The site on this HTH HARE-type domain-containing protein from Acidimicrobiales mixes arginines with nonpolar side chains and exposed backbone. A binder has to cover the nonpolar patches while accommodating the charges and polar groups around them. All structures and binding outcomes here come from prediction, and none has been measured.

The target, possibly one domain of a larger protein: MEPMPIRGLLLRRAVLGVLLRERGSMTVAEVVSELHARGVTTSAATHKPPNAVVADLLGYQVRIGRVVRIRRGVYSAMPAAFSRTTKWRCLHWQDGLPTSHEF

The starting design, a 75-residue minibinder with three helices: EEDEEDEAEFEADAAEMSLDDLRRMLAGTARQYRELYLELLAKGNVDDADSVAEQFRAYRRKMRRAIRRQAREQQ

A model of the two together, with the target as the first chain:
């Protein structure tokens, strides 16, 4: 039951928020580890392990320029490519989590 | 489908920014990509640097398109 599965826009903001707080690049495994440390994980509905789900998500973010792929499996955020509002939403992604399930 | 959602999110952000804001965003992003590119070259990671430059050019095309669209709408 722990960690809590998340998906969709919340998962996207969580992954981007993790990268935005990092001053360097992160591997996919490091991103997943940070999500788990924050009590969340990817949804099992896709039948894919968390690393695969996060890697797929990051590939789409590279297309729009918010994330750069340094090399396979290694990503960095490009903060200047975020609007102020989108950046704030990503940095504050945990505000979207339900609070009652943490017990 | 996910590609279409990501493209729509990019366009929605751009549509709510002024022309000056878009130009400042492109300039700032260009500086960040250049810094990363130069760092990779300094480390000897030439293939990675080339990939980063290609990623910036793709982003620049999208941003220039958004800037042109916004400029037309302000007339």
């Amino acid at each position: 039951m722990e960690p809590m599965p998340i998906r969709g826009l919340l998962l996207r903001r969580a992954v981007l928020g993790v990268l935005l707080r990092e001053r360097g690049s992160m591997t996919v495994a490091e991103v997943v580890s940070e999500l788990h440390a924050r009590g969340v994980t990817t949804s099992a509905a896709t039948h894919k392990p968390p690393n695969a789900v996060v890697a797929d998500l990051l590939g789409y973010q590279v297309r729009i320029g918010r994330v750069v792929r340094i090399r396979r499996g290694v990503y960095s955020a490009m903060p200047a490519a975020f609007s102020r509002t989108t950046k704030w939403r990503c940095l504050h992604w945990q505000d979207g989590l339900p609070t009652s399930h943490e017990f | 489908e996910e590609d279409e959602e990501d493209e729509a999110e990019f366009e929605a952000d751009a549509a709510e920014m002024s022309l000056d804001d878009l130009r400042r965003m492109l300039a700032g992003t260009a500086r960040q990509y250049r810094e990363l590119y130069l760092e990779l070259l300094a480390k000897g990671n030439v293939d990675d640097a080339d990939s980063v430059a290609e990623q910036f050019r793709a982003y620049r095309r999208k941003m220039r398109r958004a800037i042109r669209r916004q400029a037309r709408e302000q007339q």

Each step is made on the working design, the best so far, and compared with it. Replacements are always in the binder.

## Step 1: Asp6Ala

With Asp6Ala in helix 1, predicted affinity increases. The aspartate forms a salt bridge with target Arg12, whereas the alanine rests against target Tyr60. Binder Glu5 and Glu9 already pair with Arg12 in the starting design, so a third acid may be worth less than a small nonpolar contact. Ala6 is carried forward.

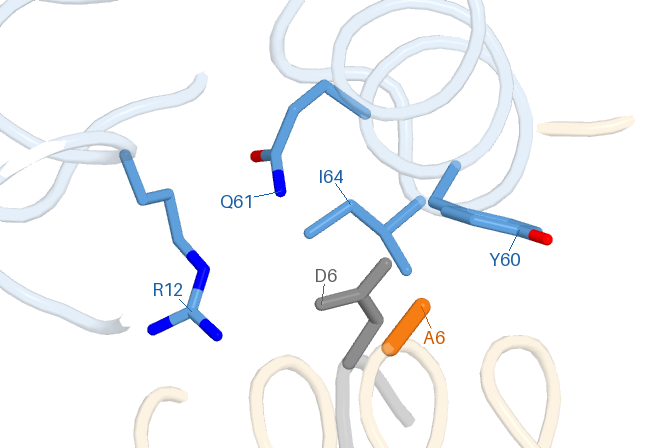
Asp6Ala near target Arg12, Tyr60 and Ile64, with the old side chain gray, the new one orange and target residues blue. Throughout, dashed lines are the polar contacts of just the one model drawn; the text counts only contacts that most of the models share.

## Step 2: Asp3Glu, Glu54Arg

Asp3Glu and Glu54Arg together give a better predicted binder. In helix 1, the longer Glu3 keeps the salt bridge to target Arg63 and also lies against Tyr60, while binder Glu2 gains a salt bridge to target Arg12. Position 54, in helix 3, has no lasting target contact either way. The contacts point toward Glu3, though the two effects cannot be separated. Both are kept.

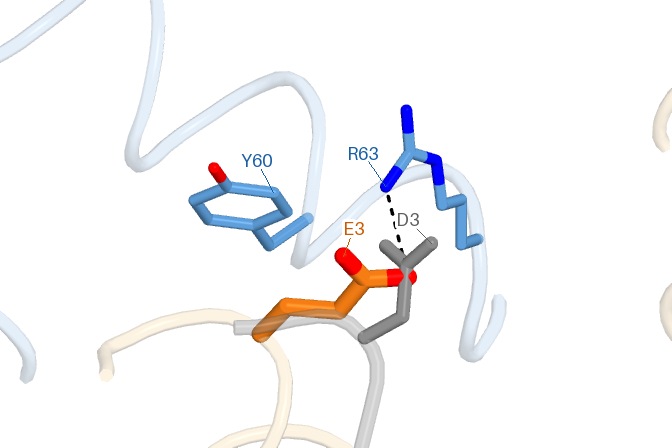
Asp3Glu beside target Tyr60 and Arg63.

## Step 3: Glu2His, Thr29Lys

Predicted affinity decreases sharply with Glu2His and Thr29Lys. In the working design, Glu2 engages target Arg12 and Tyr60, and Thr29 in helix 2 hydrogen-bonds to the backbone of target Ala80 and Ala81. The variant cannot be placed reliably on the target. Losing an acid or crowding that backbone with a long cation could each be responsible, and both replacements are dropped.

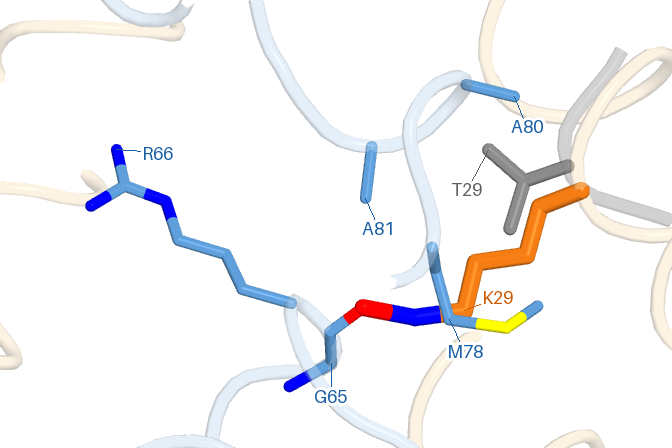
Thr29Lys near target Met78, Ala80 and Ala81.

## Step 4: Asp48Tyr

Asp48Tyr, in helix 3, leaves predicted affinity about the same. The salt bridge to target Arg71 gives way to tyrosine packing against that arginine. An aromatic face can suit a guanidinium group, which may make this an even trade. Asp48 stays.

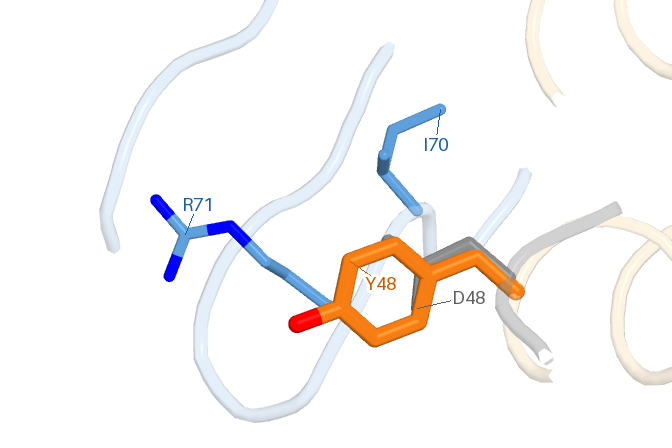
Asp48Tyr beside target Ile70 and Arg71.

## Step 5: Glu3Asp, Phe10Val, Thr29Val

The combination of Glu3Asp, Phe10Val and Thr29Val is inferior by the score. Asp3 keeps target Tyr60 but loses Arg63, and Val10 only grazes the Ile64 that phenylalanine leans on. Val29 has threonine's shape without its hydroxyl, so it touches target Met78, Ala80 and Ala81 but forms no hydrogen bonds to them. Binder Glu2 and Glu5 also let go of target Arg12. Any of these losses could matter, and nothing is kept.

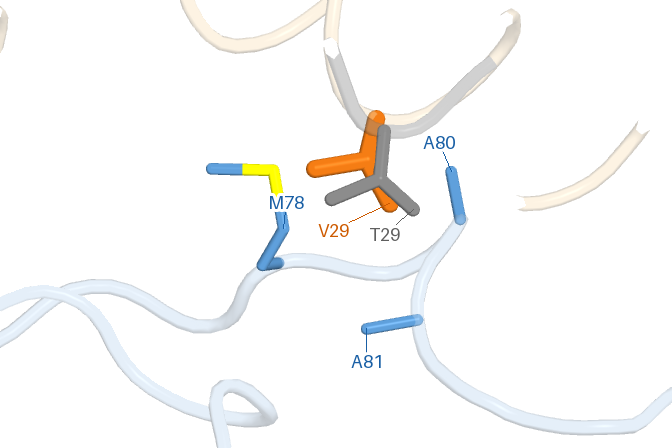
Thr29Val against target Met78, Ala80 and Ala81.

## Step 6: Glu1Asp, Ser51Asn

Glu1Asp with Ser51Asn is roughly level by the score. The first residue loses a marginal contact with target Tyr60. In helix 3, Ser51 only brushes target Arg69, while Asn51 hydrogen-bonds to the backbone of Ile70. The new bond may do little more than replace one to water. The working design is unchanged.

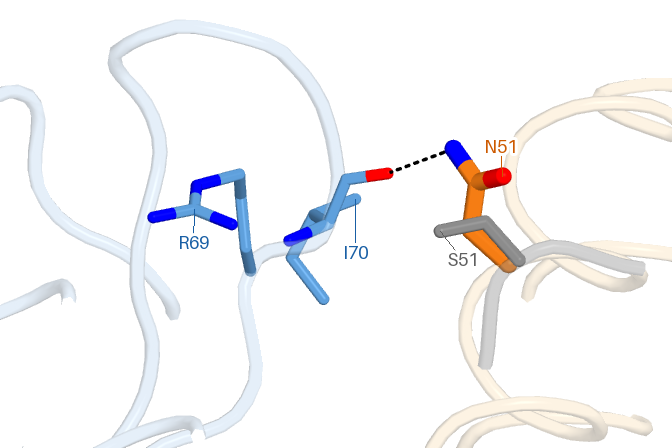
Ser51Asn beside target Arg69 and Ile70.

## Step 7: Thr29Asn

Thr29Asn alone makes a poorer predicted binder. Asparagine still touches target Ala80 and Ala81, but the hydrogen bonds to their backbone disappear, and helix 1 loses some packing. Polarity is apparently not enough: threonine's compact shape and the placement of its hydroxyl probably both count. Thr29 remains.

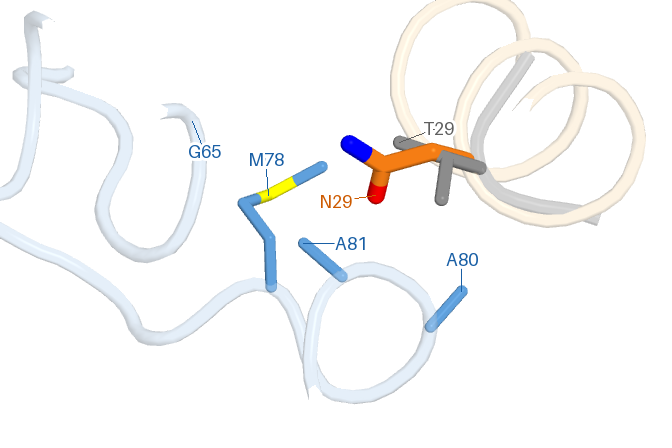
Thr29Asn near target Met78, Ala80 and Ala81.

## Step 8: Glu9Lys, Gly28Val, Leu40Gly

Glu9Lys, Gly28Val and Leu40Gly yield a much poorer predicted binder, with no dependable bound arrangement. Glu9 bridges target Arg12 and Arg66, so lysine would put a positive charge between two others. Gly28 and Leu40 only skim target Ala80 and Ile70, respectively, but a mid-helix glycine at 40 could destabilize helix 2. Charge reversal is a likely cause, though not an isolated one. All three are discarded.

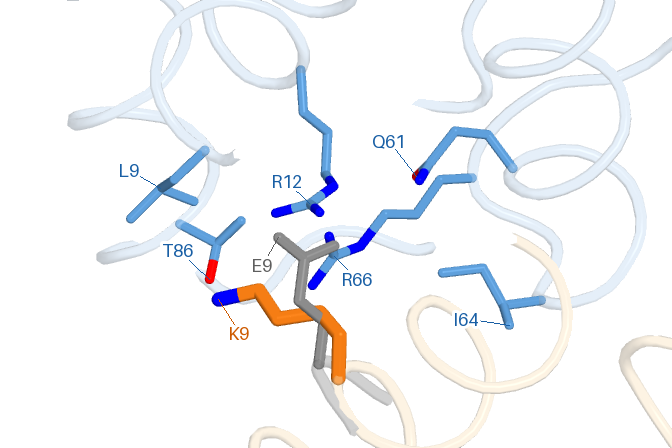
Glu9Lys, laid onto the earlier design's pose, near target Arg12, Ile64 and Arg66.

## Step 9: Ala6Leu, Glu9Trp, Thr29Met

Under Ala6Leu, Glu9Trp and Thr29Met, predicted affinity decreases greatly. Leu6 touches target Tyr60 and Ile64, just as alanine does. Trp9 lies against target Arg66 but forfeits the salt bridges to it and Arg12, and Met29 trades backbone hydrogen bonds for packing on target Met78, Ala80 and Ala81. The added bulk seems not to repay the lost polar pairings, and the set is dropped.

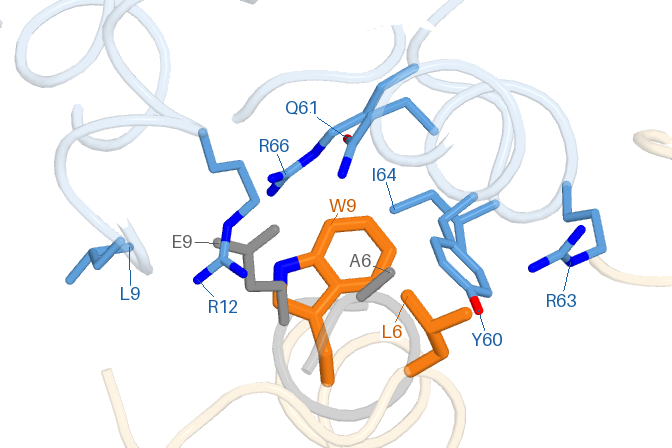
Glu9Trp and Ala6Leu among target Arg12, Tyr60, Ile64 and Arg66.

## Step 10: Glu3Leu, Gln32Tyr, Asp48Ser

A variant carrying Glu3Leu, Gln32Tyr and Asp48Ser is inferior by the score. Leu3 stays against target Tyr60 and Arg63 without the salt bridge. In helix 2, Tyr32 settles on target Met78 and Pro79, giving up glutamine's hydrogen bond to the Ala80 backbone. Ser48 exchanges the salt bridge with target Arg71 for a bond to the Ile70 backbone. The cost cannot be assigned to one replacement, and none is retained.

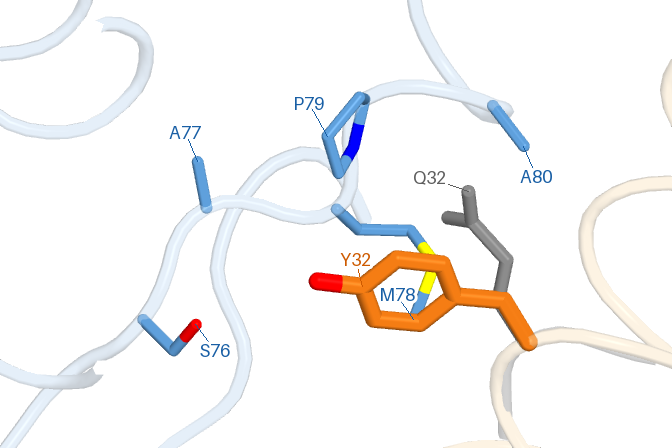
Gln32Tyr near target Met78, Pro79 and Ala80.

## Step 11: Glu1Asp, Leu40Phe

Predicted affinity decreases with Glu1Asp and Leu40Phe. Asp1 again makes no lasting contact. Phe40 meets target Ile70 more fully than leucine does, but binder Asp48 loses its salt bridge to target Arg71 and binder Val52 leaves target Val68. The ring may be nudging helix 3 off the target's strand. Neither replacement is kept.

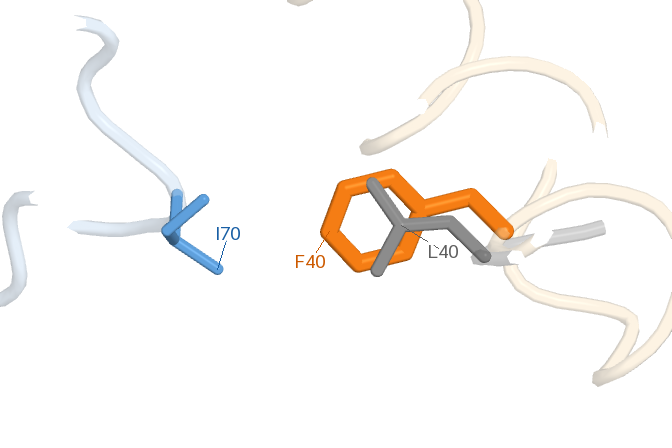
Leu40Phe against target Ile70.

## Step 12: Asp48Leu

Asp48Leu is far inferior by the score. Leucine packs against target Arg71 in place of the salt bridge, and helix 1 sheds some packing. Tyrosine gives up the same bridge at no evident cost, so charge alone is not the explanation. Arg71 may accept a carboxylate or a polar aromatic ring more readily than an aliphatic group, though the contacts do not account for so large a drop. Asp48 stays.

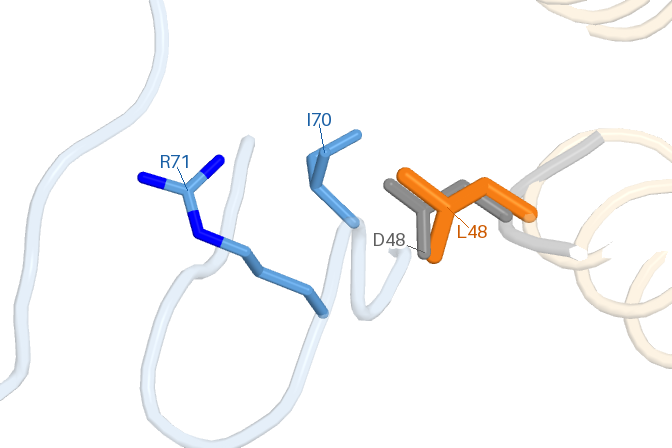
Asp48Leu beside target Ile70 and Arg71.

## Step 13: Tyr33Asp

Tyr33Asp, in helix 2, produces a much poorer predicted binder. Tyrosine covers target Val68 and Met78, while aspartate makes no sustained contact. The replacement probably leaves a gap over this nonpolar patch and puts a charge where it is poorly solvated. Tyr33 is retained.

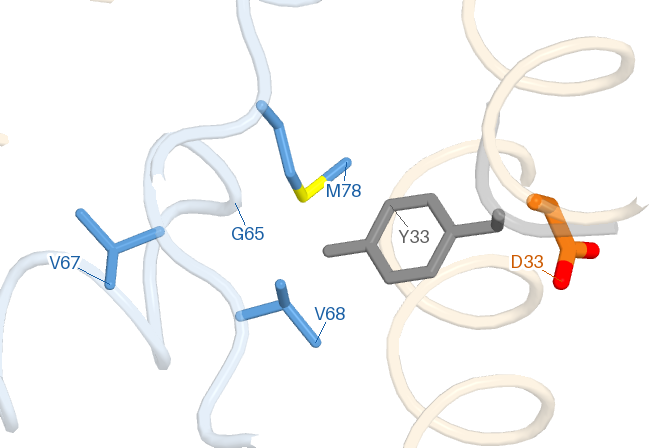
Tyr33Asp facing target Gly65, Val68 and Met78.

## Step 14: Gln32Trp

With Gln32Trp, predicted affinity decreases steeply. The indole reaches target Val68, Ser76 and Met78, but glutamine's packing and backbone hydrogen bond at Ala80 are gone, and binder Val52 loses target Val68. A large ring here may intrude on neighboring contacts while leaving a backbone group unpaired. It is not adopted.

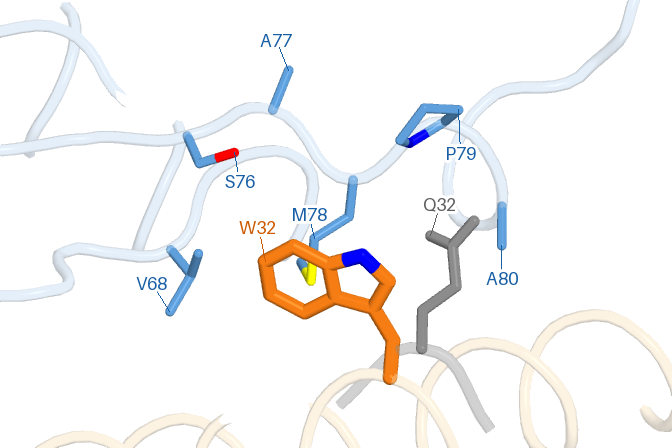
Gln32Trp among target Val68, Ser76, Met78 and Ala80.

## Step 15: Glu1Ser, Ala14Leu, Met25Lys

Together, Glu1Ser, Ala14Leu and Met25Lys are far inferior by the score. Neither Ser1 nor Leu14 holds a target contact. In helix 2, Met25 rests on target Ala81 and Ser83, whereas Lys25 hydrogen-bonds to the backbone of Ala80 and Phe82. Those bonds may not repay the lost packing and the cost of desolvating lysine, although Leu14 could also disturb the binder's fold. All are set aside.

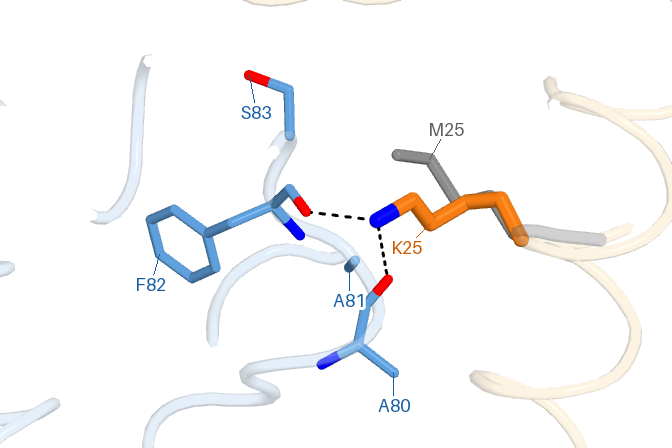
Met25Lys near target Ala80, Ala81, Phe82 and Ser83.

## Step 16: Gln32Glu, Ala58Arg, Tyr59Phe

Gln32Glu, Ala58Arg and Tyr59Phe make a better predicted binder. Glu32 keeps the packing and backbone hydrogen bond at target Ala80 and adds contact with Met78 and Pro79. In helix 3, Phe59 sits on target Gly65 and Ala81 as tyrosine does, suggesting that the hydroxyl is dispensable. Arg58 comes close to the like-charged target Arg63, where alanine has no contact. Glu32 is a plausible contributor, but the gain belongs to the set, and all three join the working design.

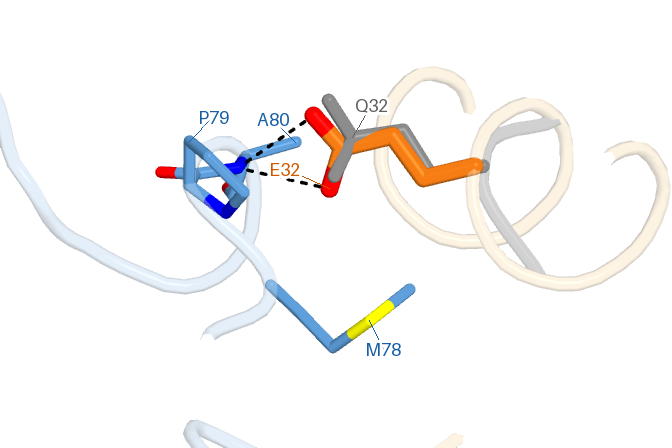
Gln32Glu against target Met78, Pro79 and Ala80.

## Step 17: Asp13Trp, Thr29Ile

Asp13Trp with Thr29Ile gives a far poorer predicted binder. Asp13, in helix 1, has a salt bridge to target Arg66 and hydrogen bonds to Ser83 and Thr86, and tryptophan replaces none of them. Thr29 only packs on target Ala80 and Ala81 in this working design, as does Ile29. Binder Glu2 and Glu5 also lose target Arg12. The contacts implicate Trp13 more strongly without isolating it, and both are dropped.

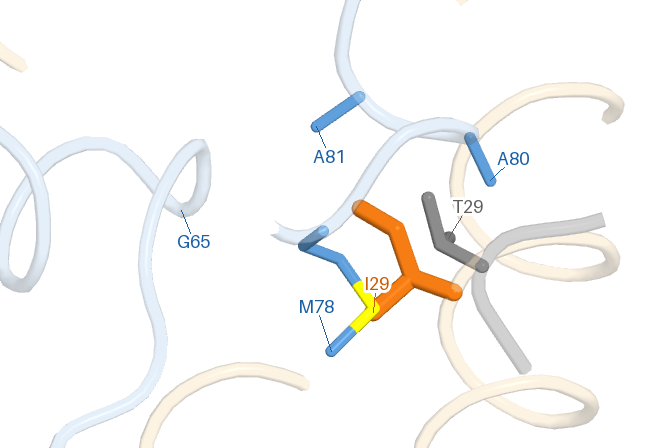
Thr29Ile near target Met78, Ala80 and Ala81.

## Step 18: Met17Gln, Leu36Val, Glu39Arg

The variant with Met17Gln, Leu36Val and Glu39Arg is superior by the score. Gln17, in a loop, gains contact with target Ser83. In helix 2, Val36 only brushes target Ile70 and Met78, where leucine presses on Val68 and Ile70, and position 39 stays clear of the target. Binder Thr29 regains its backbone hydrogen bonds, while Glu9 loses its salt bridge to target Arg12. The smaller valine might let helix 2 settle better, but the cause is uncertain. All three are carried forward.

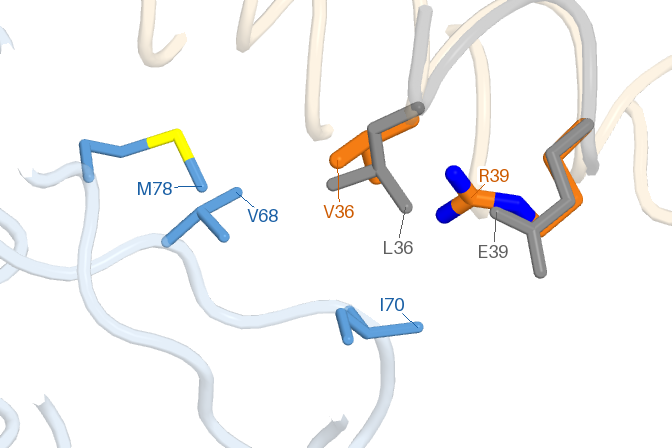
Leu36Val and Glu39Arg, shown with target Val68, Ile70 and Met78.

## Step 19: Glu32Lys

Predicted affinity decreases with Glu32Lys. Lysine keeps only the contact with target Met78, losing Pro79 and Ala80 along with the backbone hydrogen bond. Glutamine and glutamate can both accept such a bond and lysine cannot, and its charge may also be unwelcome on this arginine-rich target. Glu32 stays.

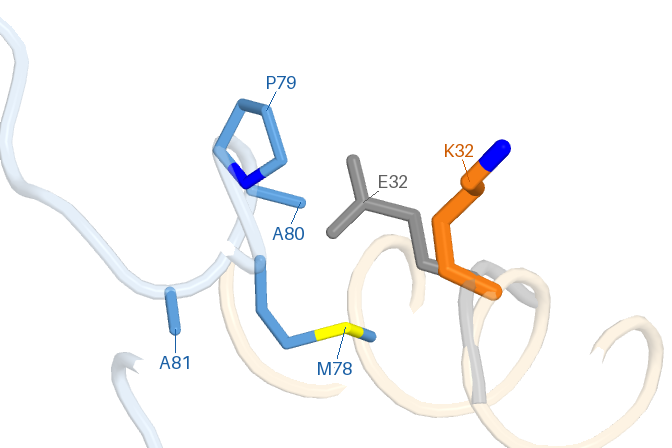
Glu32Lys near target Met78, Pro79 and Ala80.

## What the target asks of a binder

The best design is the one from step 18, a far better predicted binder than the start, with a confidently modelled interface. It carries Asp3Glu, Asp6Ala, Met17Gln, Gln32Glu, Leu36Val, Glu39Arg, Glu54Arg, Ala58Arg and Tyr59Phe.

Its sequence: EEEEEAEAEFEADAAEQSLDDLRRMLAGTAREYREVYLRLLAKGNVDDADSVARQFRRFRRKMRRAIRRQAREQQ

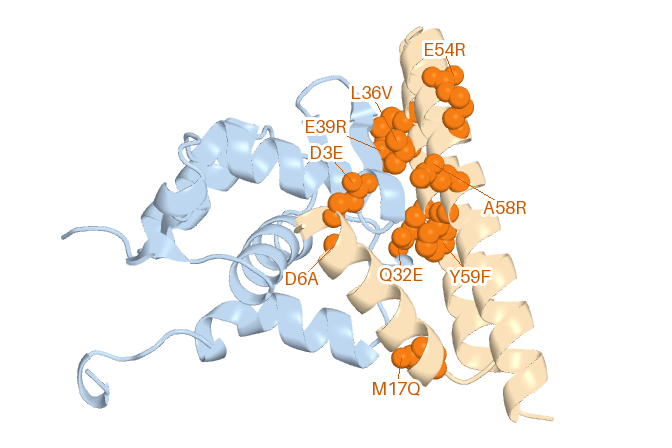
The whole final complex, with the target pale blue, the binder pale orange and side chains that differ from the start as orange spheres.

Along helix 1, the predictions favor acids facing the target's arginines: Glu2 at Arg12, Glu3 at Arg63, and Glu9 and Asp13 at Arg66. Between them, position 6 does better as alanine than as another acid, and Phe10 covers target Ile64.

In helix 2, they favor Thr29 and Glu32, which hydrogen-bond to the target backbone around Ala80 and Ala81, flanked by the packing of Met25 and Tyr33. Every variant that replaces Thr29 fares worse, although only asparagine is tried alone. In helix 3, Val52 and Gln55 meet the target's strand at Val68 and Arg69, and Phe59 covers Gly65 and Ala81. Position 48, beside target Arg71, accepts aspartate or tyrosine.

The clearest things to avoid, each seen in isolation, are asparagine at 29, tryptophan or lysine at 32, aspartate at 33 and leucine at 48. Combined replacements also argue against removing the acids at 9 and 13 or putting lysine at 25. Overall, the predictions favor side chains of modest size that preserve the polar pairings, with aromatic rings reserved for the target's nonpolar patches.